The target was a CDGSH-type zinc finger domain protein from Planctomycetia, and the sequence used may be a single domain of it. The site was mostly loops, bordered by strands and a short helix.

Target sequence: MNSQVDLLQTQPQMNEVIIRTRENGPLVITGPVTIIDHQYSRFDLPPGKNIALCRCGASQNKPFCDGAHRQCGFIATELATGHNSPDASH

The binder was an antibody Fv, with a heavy chain (HC) and a light chain (LC) numbered sequentially along each chain.

Starting design: VH: EVQLVESGGGVVQPGGSLRLSCAASGFTISSLNMHWVRQAPGKGLEWVSVIKGSSGSTYYADSVKGRFSISRDDSKNSLYLQMNSLRTEDTALYYCAKDEWLKVPGEEYYALIILVWGQGTTVTVSS VL: QSVLTQPPSASGTPGQRVTISCSGSSSKTAALPVNWYQQLPGTAPKLLIYSNSYRPSGVPDRFSGSKSGTSASLAISGLQSEDEADYYCAARIPNNRIVFGGGTKLTVL

Backbone model:
């Protein structure tokens, strides 16, 4: 068993892209991505493994998050578990 | 060390043309957005133009649109501003400036901010 | 008329706290993250504050930024004679364009 200790049971490393919602905030992408515009040109990406995308629509550096969600009162609290019917949860 | 050095300023008559240069060192000119910002004598800062890093797309202030052209030459690691149909109101100190991604503490995003400036080159348009 | 409005001047005496305001002309411009630049006489602008309130490395903590509703503010505590400069607020608008406020000349009396 490799010494990797996390809740994701991947061994070897899977080439997956994870998109996580932040409560009242951006979509955060982890994993290798290329982001292109509607004319198929590439955006310059922020450094690091995590790339935050605008979810609120108010960013001035779209498609990237610039913190505008904190100023515009954006609310998004949905949880994946909250979208299932009670019968489906059994 | 990241440095920007402007050159090519001078005195020119109205209707004339001038080409400004900005030599970049310590980074690749096409790696992120590059800007021209000007400052008329005794006045505030005025954004003039941007060229985007990856795409090379260009945008201009309304006051210069159709007269000025921003470009870069990757082999010389240099930014240019071609200024045509110059007017007296174009008289200014012209700065070359570079965007940077700055980490926002406690957040999962970066801010895109003009961080590095050159010292400027002076353009005087007078009859 | 500038999209970002600053008072044309401000003044204070050494040791005082001075604030400089920056406000947008519309509800959309009021929500923009604001950056602050200091321009000492004869020099290029220097970033003091980004995204309303963050200091880049090397900027003294007596410089602070905040934003409340429609107005951003730069505060300088413990005012010093070398703080005499022009101060600009700035914001990014679509396509990586920049808008600067008109600037505030700070005099240290």
């Amino acid at each position: 068993m490799n010494s990797q200790v996390d809740l994701l049971q991947t061994q070897p490393q899977m080439n997956e892209v994870i998109i996580r919602t932040r409560e009242n905030g951006p979509l955060v992408i982890t994993g290798p991505v290329t982001i292109i515009d509607h004319q198929y040109s590439r955006f310059d990406l922020p450094p690091g493994k995590n790339i935050a995308l605008c979810r609120c629509g108010a960013s001035q550096n779209k498609p990237f998050c610039d913190g505008a969600h904190r100023q515009c009162g954006f609310i998004a609290t949905e949880l994946a578990t909250g979208h299932n019917s009670p019968d489906a949860s059994h | 060390e990241v440095q920007l050095v402007e050159s090519g300023g001078g005195v020119v008559q109205p209707g004339g043309s001038l080409r400004l240069s900005c030599a970049a060192s310590g980074f690749t000119i096409s790696s992120l957005n590059m800007h021209w910002v000007r400052q008329a004598p005794g006045k505030g800062l005025e954004w003039v133009s941007v060229i985007k890093g990856s795409s090379g797309s260009t945008y201009y202030a309304d006051s210069v649109k159709g007269r000025f052209s921003i470009s870069r030459d990757d082999s010389k690691n240099s930014l240019y501003l071609q200024m045509n149909s110059l007017r007296t109101e174009d008289t200014a100190l012209y700065y070359c400036a570079k965007d940077e991604w700055l980490k926002v503490p406690g957040e999962e995003y970066y801010a895109l901010i003009i961080l590095v400036w050159g010292q400027g080159t002076t353009v005087t348009v007078s009859s | 008329q500038s999209v970002l409005t600053q008072p044309p001047s401000a003044s204070g005496t050494p040791g005082q706290r001075v604030t400089i305001s920056c406000s947008g002309s519309s509800s959309k411009t009021a929500a923009l993250p604001v950056n602050w630049y200091q321009q000492l006489p004869g020099t290029a602008p220097k970033l003091l504050i980004y995204s309303n309130s963050y200091r880049p490395s090397g900027v003294p903590d007596r410089f602070s930024g905040s934003k409340s509703g429609t107005s951003a503010s730069l505060a300088i505590s413990g005012l010093q004679s070398e703080d005499e400069a022009d101060y600009y607020c700035a914001a990014r608008i679509p396509n990586n364009r920049i808008v600067f406020g008109g600037g505030t000349k700070l005099t240290v009396l």

Structures and binding effects alike were computed, not measured, and may be mistaken.

Target residues carry no chain prefix here. At the start, CDR-H3 made most of the contacts. HC W101 and HC Y110 lay against P46 and P47, HC Y109 covered C65 to G67, HC E107 paired with R70, and HC E108 paired with R20 and R22. CDR-H1 and CDR-H2 met D44, while LC L32 rested on Q60. The starting design served as the current lead until something beat it.

Trial 1 made the swap LC P56→R in CDR-L2, where the proline had no stable contact with the target. Given this swap, the model expected essentially unaltered binding. The arginine found no partner either, which probably explains the indifference, and it was not kept.

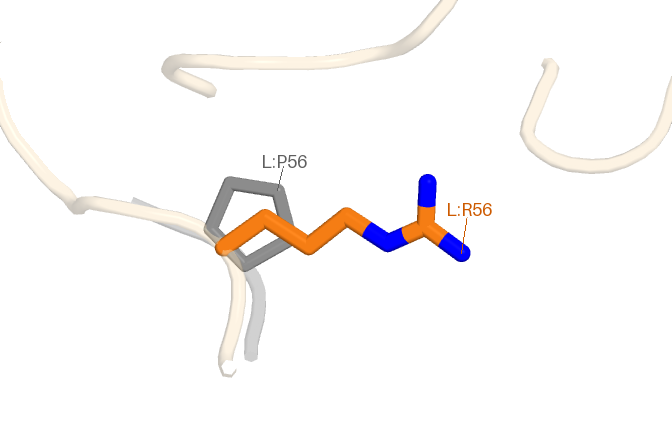
LC P56→R, with no target residue near enough to draw; close-ups show the old side chain in gray, the new one in orange and target residues in blue. These views use one predicted model apiece and draw its polar contacts as dashes; the text goes by what most predictions agree on, which may be fewer bonds.

Trial 2 combined HC E108→D and HC Y109→K in CDR-H3. Besides its salt bridges to R20 and R22, the glutamate had touched V28 and hydrogen-bonded to N50, while the tyrosine had covered C65, D66 and G67. The predicted direction for binding was sharply downward, and the pair was dropped. The complex could not be placed with confidence, so the new contacts were unknown. Aspartate's shorter reach and the missing ring were both plausible causes.

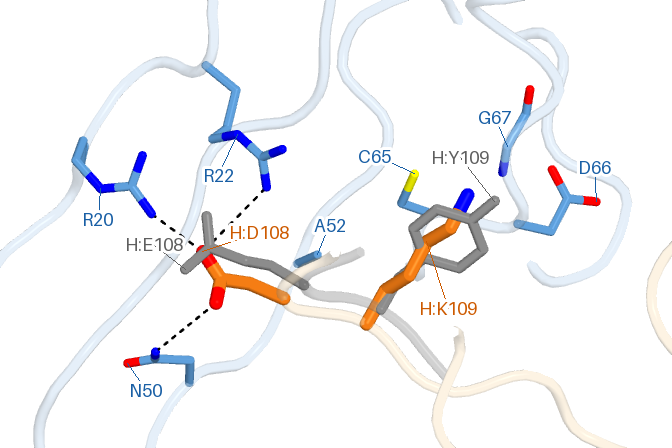
HC E108→D and HC Y109→K, with target R20, R22, N50 and C65 to G67.

Trial 3 tested LC A30→K in CDR-L1, at an alanine with no lasting target contact. Following the swap, the complex showed improved predicted binding, and this became the current lead. The lysine only grazed Q71, but neighboring LC A31 now packed against A68. The benefit may have come from the loop settling against the target's helix, since no new salt bridge appeared.

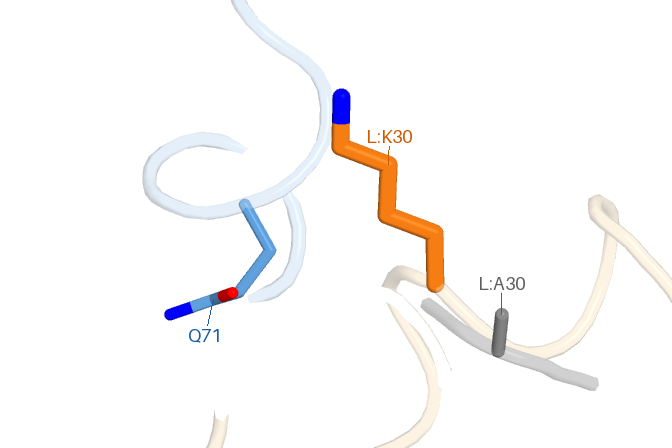
LC A30→K, with target Q71.

Trial 4 paired HC S54→D in CDR-H2 with LC N96→D in CDR-L3. The serine had hydrogen-bonded to D44 through both backbone and side chain, and the asparagine had brushed N61. With both in place, the binder was predicted to bind more loosely, so neither was kept. HC D54 retained only the backbone bond and put a negative charge beside D44, while LC D96 still brushed N61. Repulsion between the carboxylates was the likelier cause, though it was not isolated.

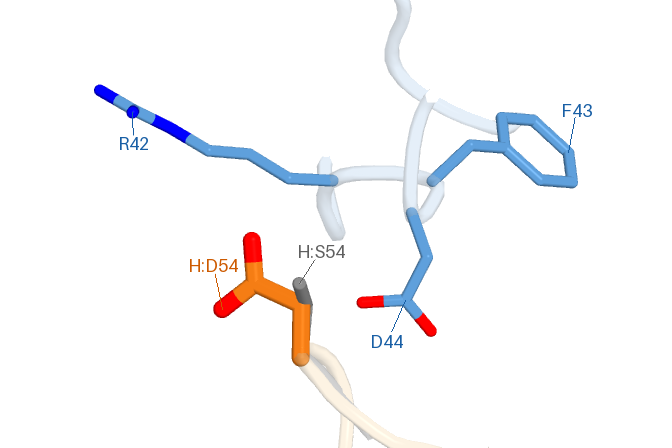
HC S54→D, with target R42, F43 and D44.

Trial 5 made the swap LC V34→I, at a CDR-L1 valine that did not steadily touch the target. What it did to predicted binding was essentially nothing, and the current lead stood. The isoleucine also stayed clear of the target. A hydrogen bond from HC S54 to the R42 backbone appeared elsewhere, without evident benefit.

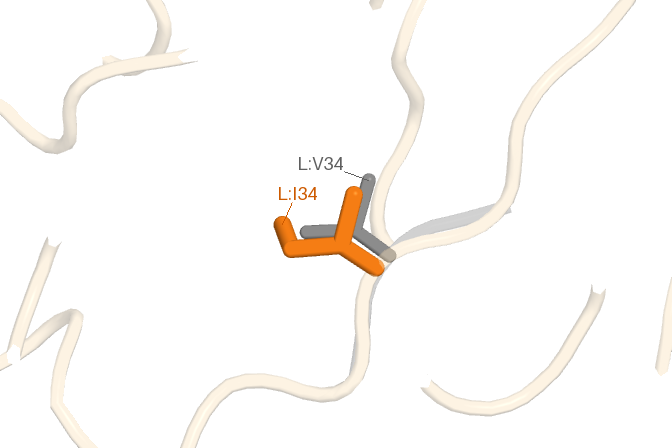
LC V34→I, with no target residue within drawing range.

Trial 6 tried HC Y109→W alone, replacing the ring that lay over C65, D66 and G67. Upon this swap, the modelled complex formed less readily, and tyrosine stayed. Tryptophan kept those contacts and added P26 and H69, so the contacts alone did not explain the decline. The larger ring may have fitted awkwardly or been unable to replace the tyrosine hydroxyl.

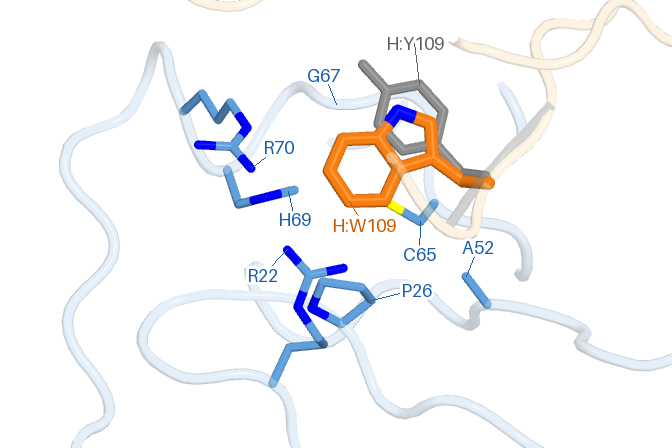
HC Y109→W, with target P26, C65, G67, H69 and nearby residues.

Trial 7 combined HC L32→R in CDR-H1 with LC R92→A in CDR-L3. The leucine had packed against D44 and the arginine against N61. Given these swaps, the model expected diminished binding, and they were discarded. HC R32 made no stable contact despite the acidic D44, and LC A92 merely skimmed Q60. Hydrogen bonds formed from HC S54 to the R42 backbone and from LC N96 to N61. However, HC W101 lost its bond to the L45 backbone, HC L112 left N61 and LC A31 left A68. These scattered losses probably outweighed the gains.

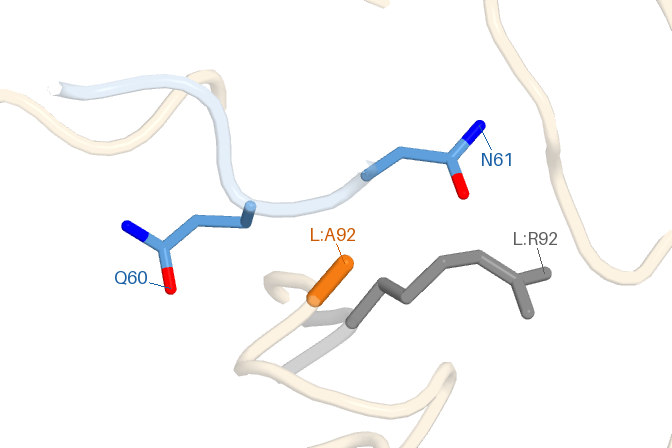
LC R92→A, with target Q60 and N61.

Trial 8 joined HC S54→D to HC Y109→R, changing the serine bonded to D44 and the tyrosine over C65 to G67. Predicted binding moved steeply downward, and the current lead was retained. The aspartate again sat close to D44, and the arginine touched C65 and D66 but not G67. HC E108 also came off V28, and HC L112 off N61. Charge repulsion and a poorly seated CDR-H3 could both have contributed.

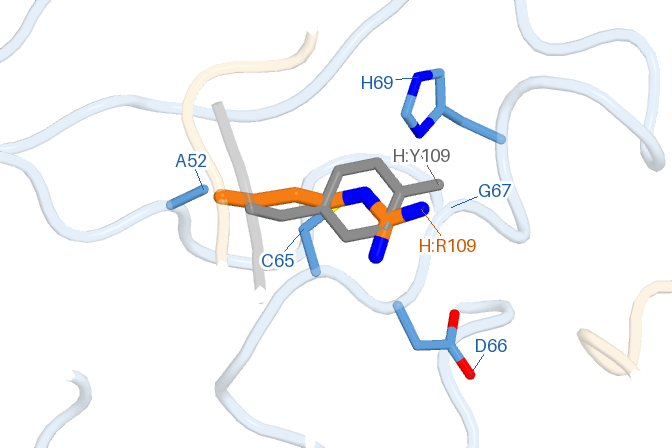
HC Y109→R, with target A52, C65 to G67 and H69.

Trial 9 made the swaps HC W101→Y and LC R92→K. The tryptophan had packed on L45, P46, P47 and F64 and hydrogen-bonded to the L45 backbone, while the arginine had rested on N61. Following these swaps, predicted binding was severely impaired, and both were rejected. HC Y101 reached only the prolines, and LC K92 shifted to Q60. HC L32, HC Y110 and LC A31 lost D44, P46 and A68, respectively. New contacts with R22, H69 and C72 did not compensate. Losing the indole's broad face and hydrogen-bond donor seemed the main cause, although the lysine may have contributed.

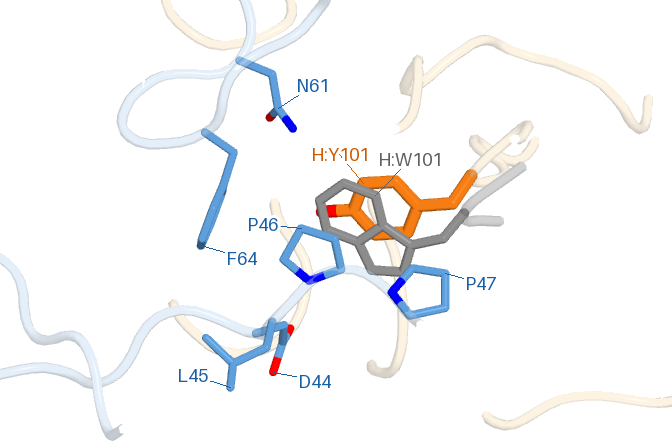
HC W101→Y, with target D44 to P47, N61 and F64.

Trial 10 tested LC I93→F in CDR-L3, where isoleucine had only grazed Q60. With phenylalanine there, the binder was predicted to bind about as before, and the swap was not kept. The ring grazed Q60 too, suggesting that the extra bulk had little to pack against.

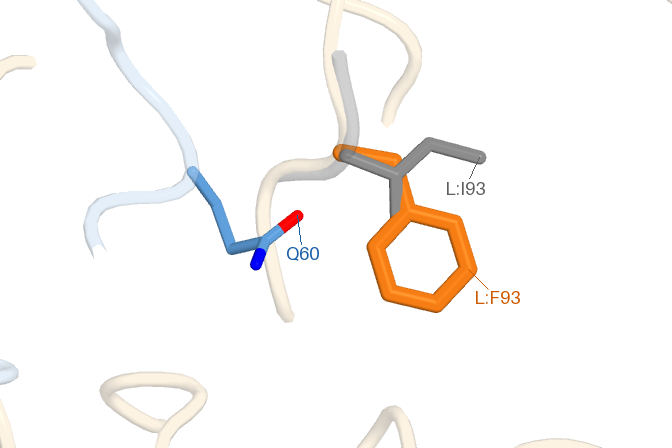
LC I93→F, with target Q60.

Trial 11 paired HC M34→T in CDR-H1 with LC N96→S. The methionine had no steady target contact, and the asparagine lightly touched N61. What the pair did to predicted binding was improve it, and both entered the current lead. The threonine stayed off the target and the serine still lightly touched N61. The contacts offered no explanation, and neither swap could be credited alone.

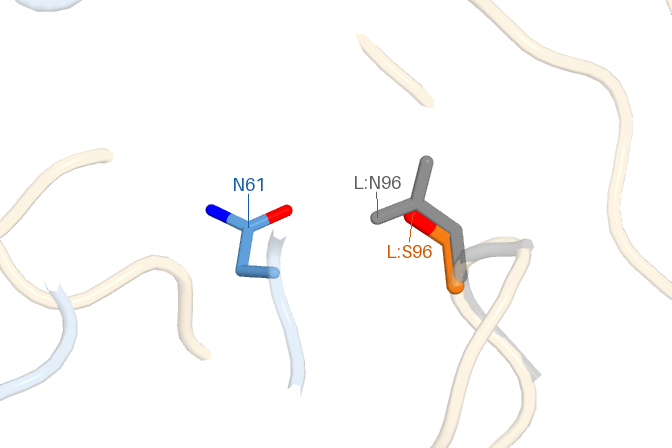
LC N96→S, with target N61.

Trial 12 combined HC Y110→W in CDR-H3 with LC P94→D in CDR-L3. The tyrosine had lain on P46 and P47, and the proline had skimmed Q60. Upon these swaps, the modelled complex formed more readily, and the variant became the current lead. Tryptophan kept the proline packing and added a hydrogen bond to the P47 backbone. LC D94 bonded to Q60 through its own backbone, plausibly using the amide hydrogen that proline lacks. HC Y109 gained H69 and LC A31 gained Q71 and C72, though LC R92 left N61. Either new hydrogen bond could have helped.

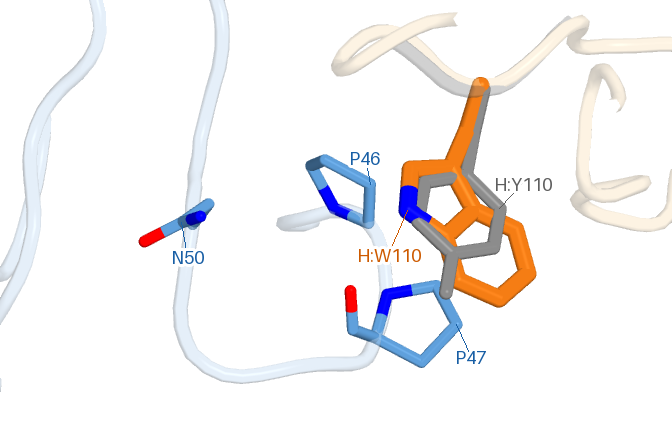
HC Y110→W, with target P46, P47 and N50.

Trial 13 made the swaps HC L32→Y and LC I93→T, at residues that had packed on D44 and brushed Q60, respectively. Given the pair, the model expected greatly diminished binding, and it was set aside. The threonine still brushed Q60, but the tyrosine had no stable contact. HC W101 lost its L45 backbone bond, HC E107 its packing on R70, and LC A31 its contact with A68. The echo of trial 7 suggested that long or bulky residues fit poorly at HC position 32, though each came with a second swap.

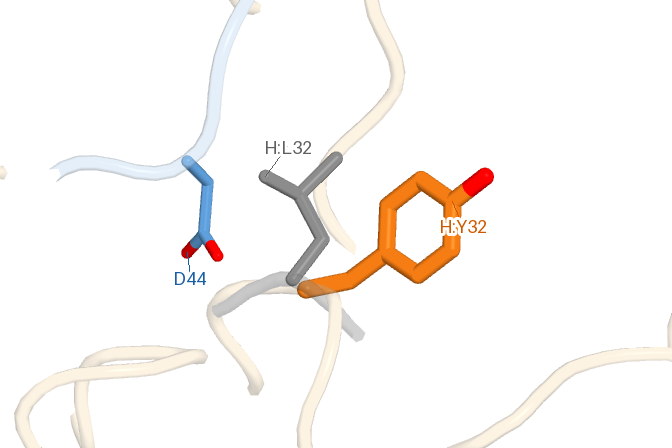
HC L32→Y, with target D44.

Trial 14 tested HC N33→E, at a CDR-H1 asparagine in marginal contact with D44. Predicted binding moved in no clear direction, and the current lead stood. The glutamate did not engage the target, which may have spared it repulsion from D44. LC R92 picked up Q60 and N61 without apparent gain.

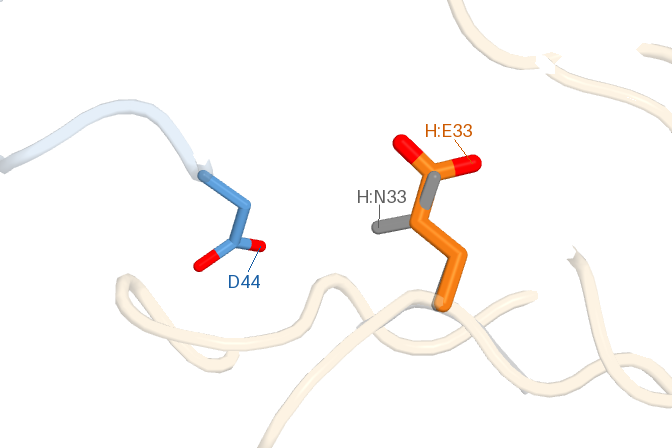
HC N33→E, with target D44.

Trial 15 tried HC Y109→S alone, at a tyrosine that now spanned C65, D66, G67 and H69. Following the swap, the complex showed heavily impaired predicted binding, so tyrosine was retained. Serine touched only C65, while HC W101 lost F64 and LC A31 lost A68 and Q71. The ring apparently both covered this patch and supported the surrounding contacts.

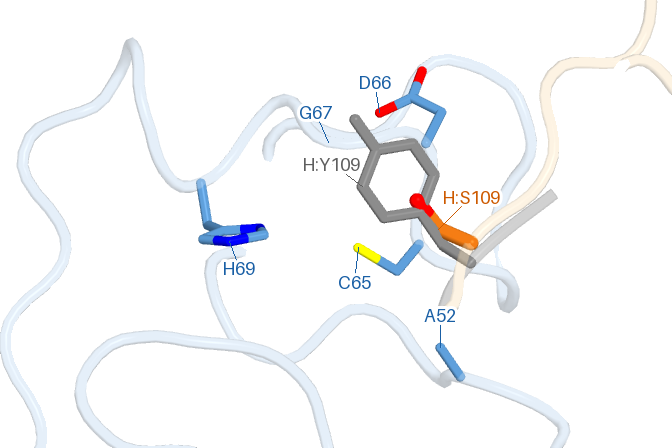
HC Y109→S, with target A52, C65 to G67 and H69.

Trial 16 combined HC I113→V in CDR-H3 with LC P56→R, neither original residue having steady target contact. With both adopted, the binder was predicted to bind much as before, and they were not carried forward. Both replacements stayed off the target, and LC A31 lost Q71 at no evident cost.

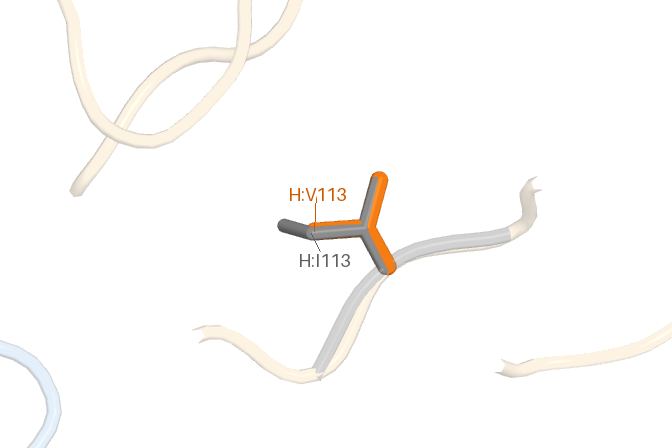
HC I113→V, with no target residue close enough to show.

The best design was the one from trial 12, carrying HC M34→T, HC Y110→W, LC A30→K, LC P94→D and LC N96→S. Its predicted binding was far better than the start's, and its interface was modelled with confidence.

Final design: VH: EVQLVESGGGVVQPGGSLRLSCAASGFTISSLNTHWVRQAPGKGLEWVSVIKGSSGSTYYADSVKGRFSISRDDSKNSLYLQMNSLRTEDTALYYCAKDEWLKVPGEEYWALIILVWGQGTTVTVSS VL: QSVLTQPPSASGTPGQRVTISCSGSSSKTKALPVNWYQQLPGTAPKLLIYSNSYRPSGVPDRFSGSKSGTSASLAISGLQSEDEADYYCAARIDNSRIVFGGGTKLTVL

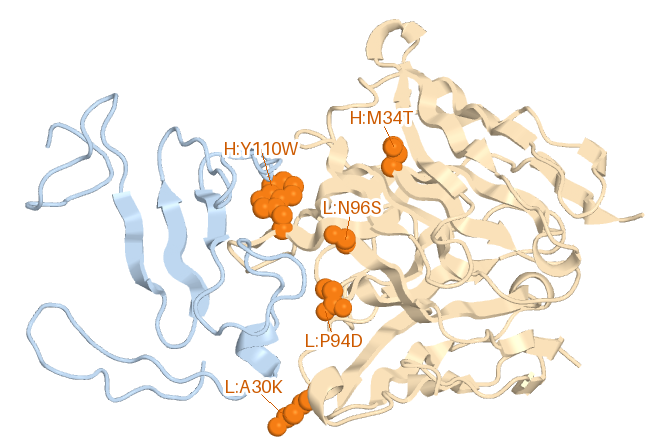
The whole final complex, with the target in pale blue, the binder in pale orange and side chains that differ from the start as orange spheres.

The predictions favored an interface carried by CDR-H3. Tryptophans at HC 101 and HC 110 covered the P46 and P47 stretch and bonded to its backbone. Tyrosine at HC 109 suited the C65 to H69 patch, and glutamates at HC 107 and HC 108 met R70, R20 and R22. Near D44, the preferred designs kept leucine at HC 32 and a neutral hydrogen-bonding serine at HC 54. The light chain contributed at the rim, where lysine at LC 30 accompanied packing of LC A31 on the helix, and LC D94 and LC N95 hydrogen-bonded along Q60 to K62.

The predictions most clearly disfavored shrinking or enlarging HC Y109. Paired swaps also argued against an acid at HC 54, a smaller ring at HC 101, a shorter acid at HC 108 and bulk at HC 32. Swaps away from the target mostly changed little, and extra contacts alone did not guarantee better predicted binding.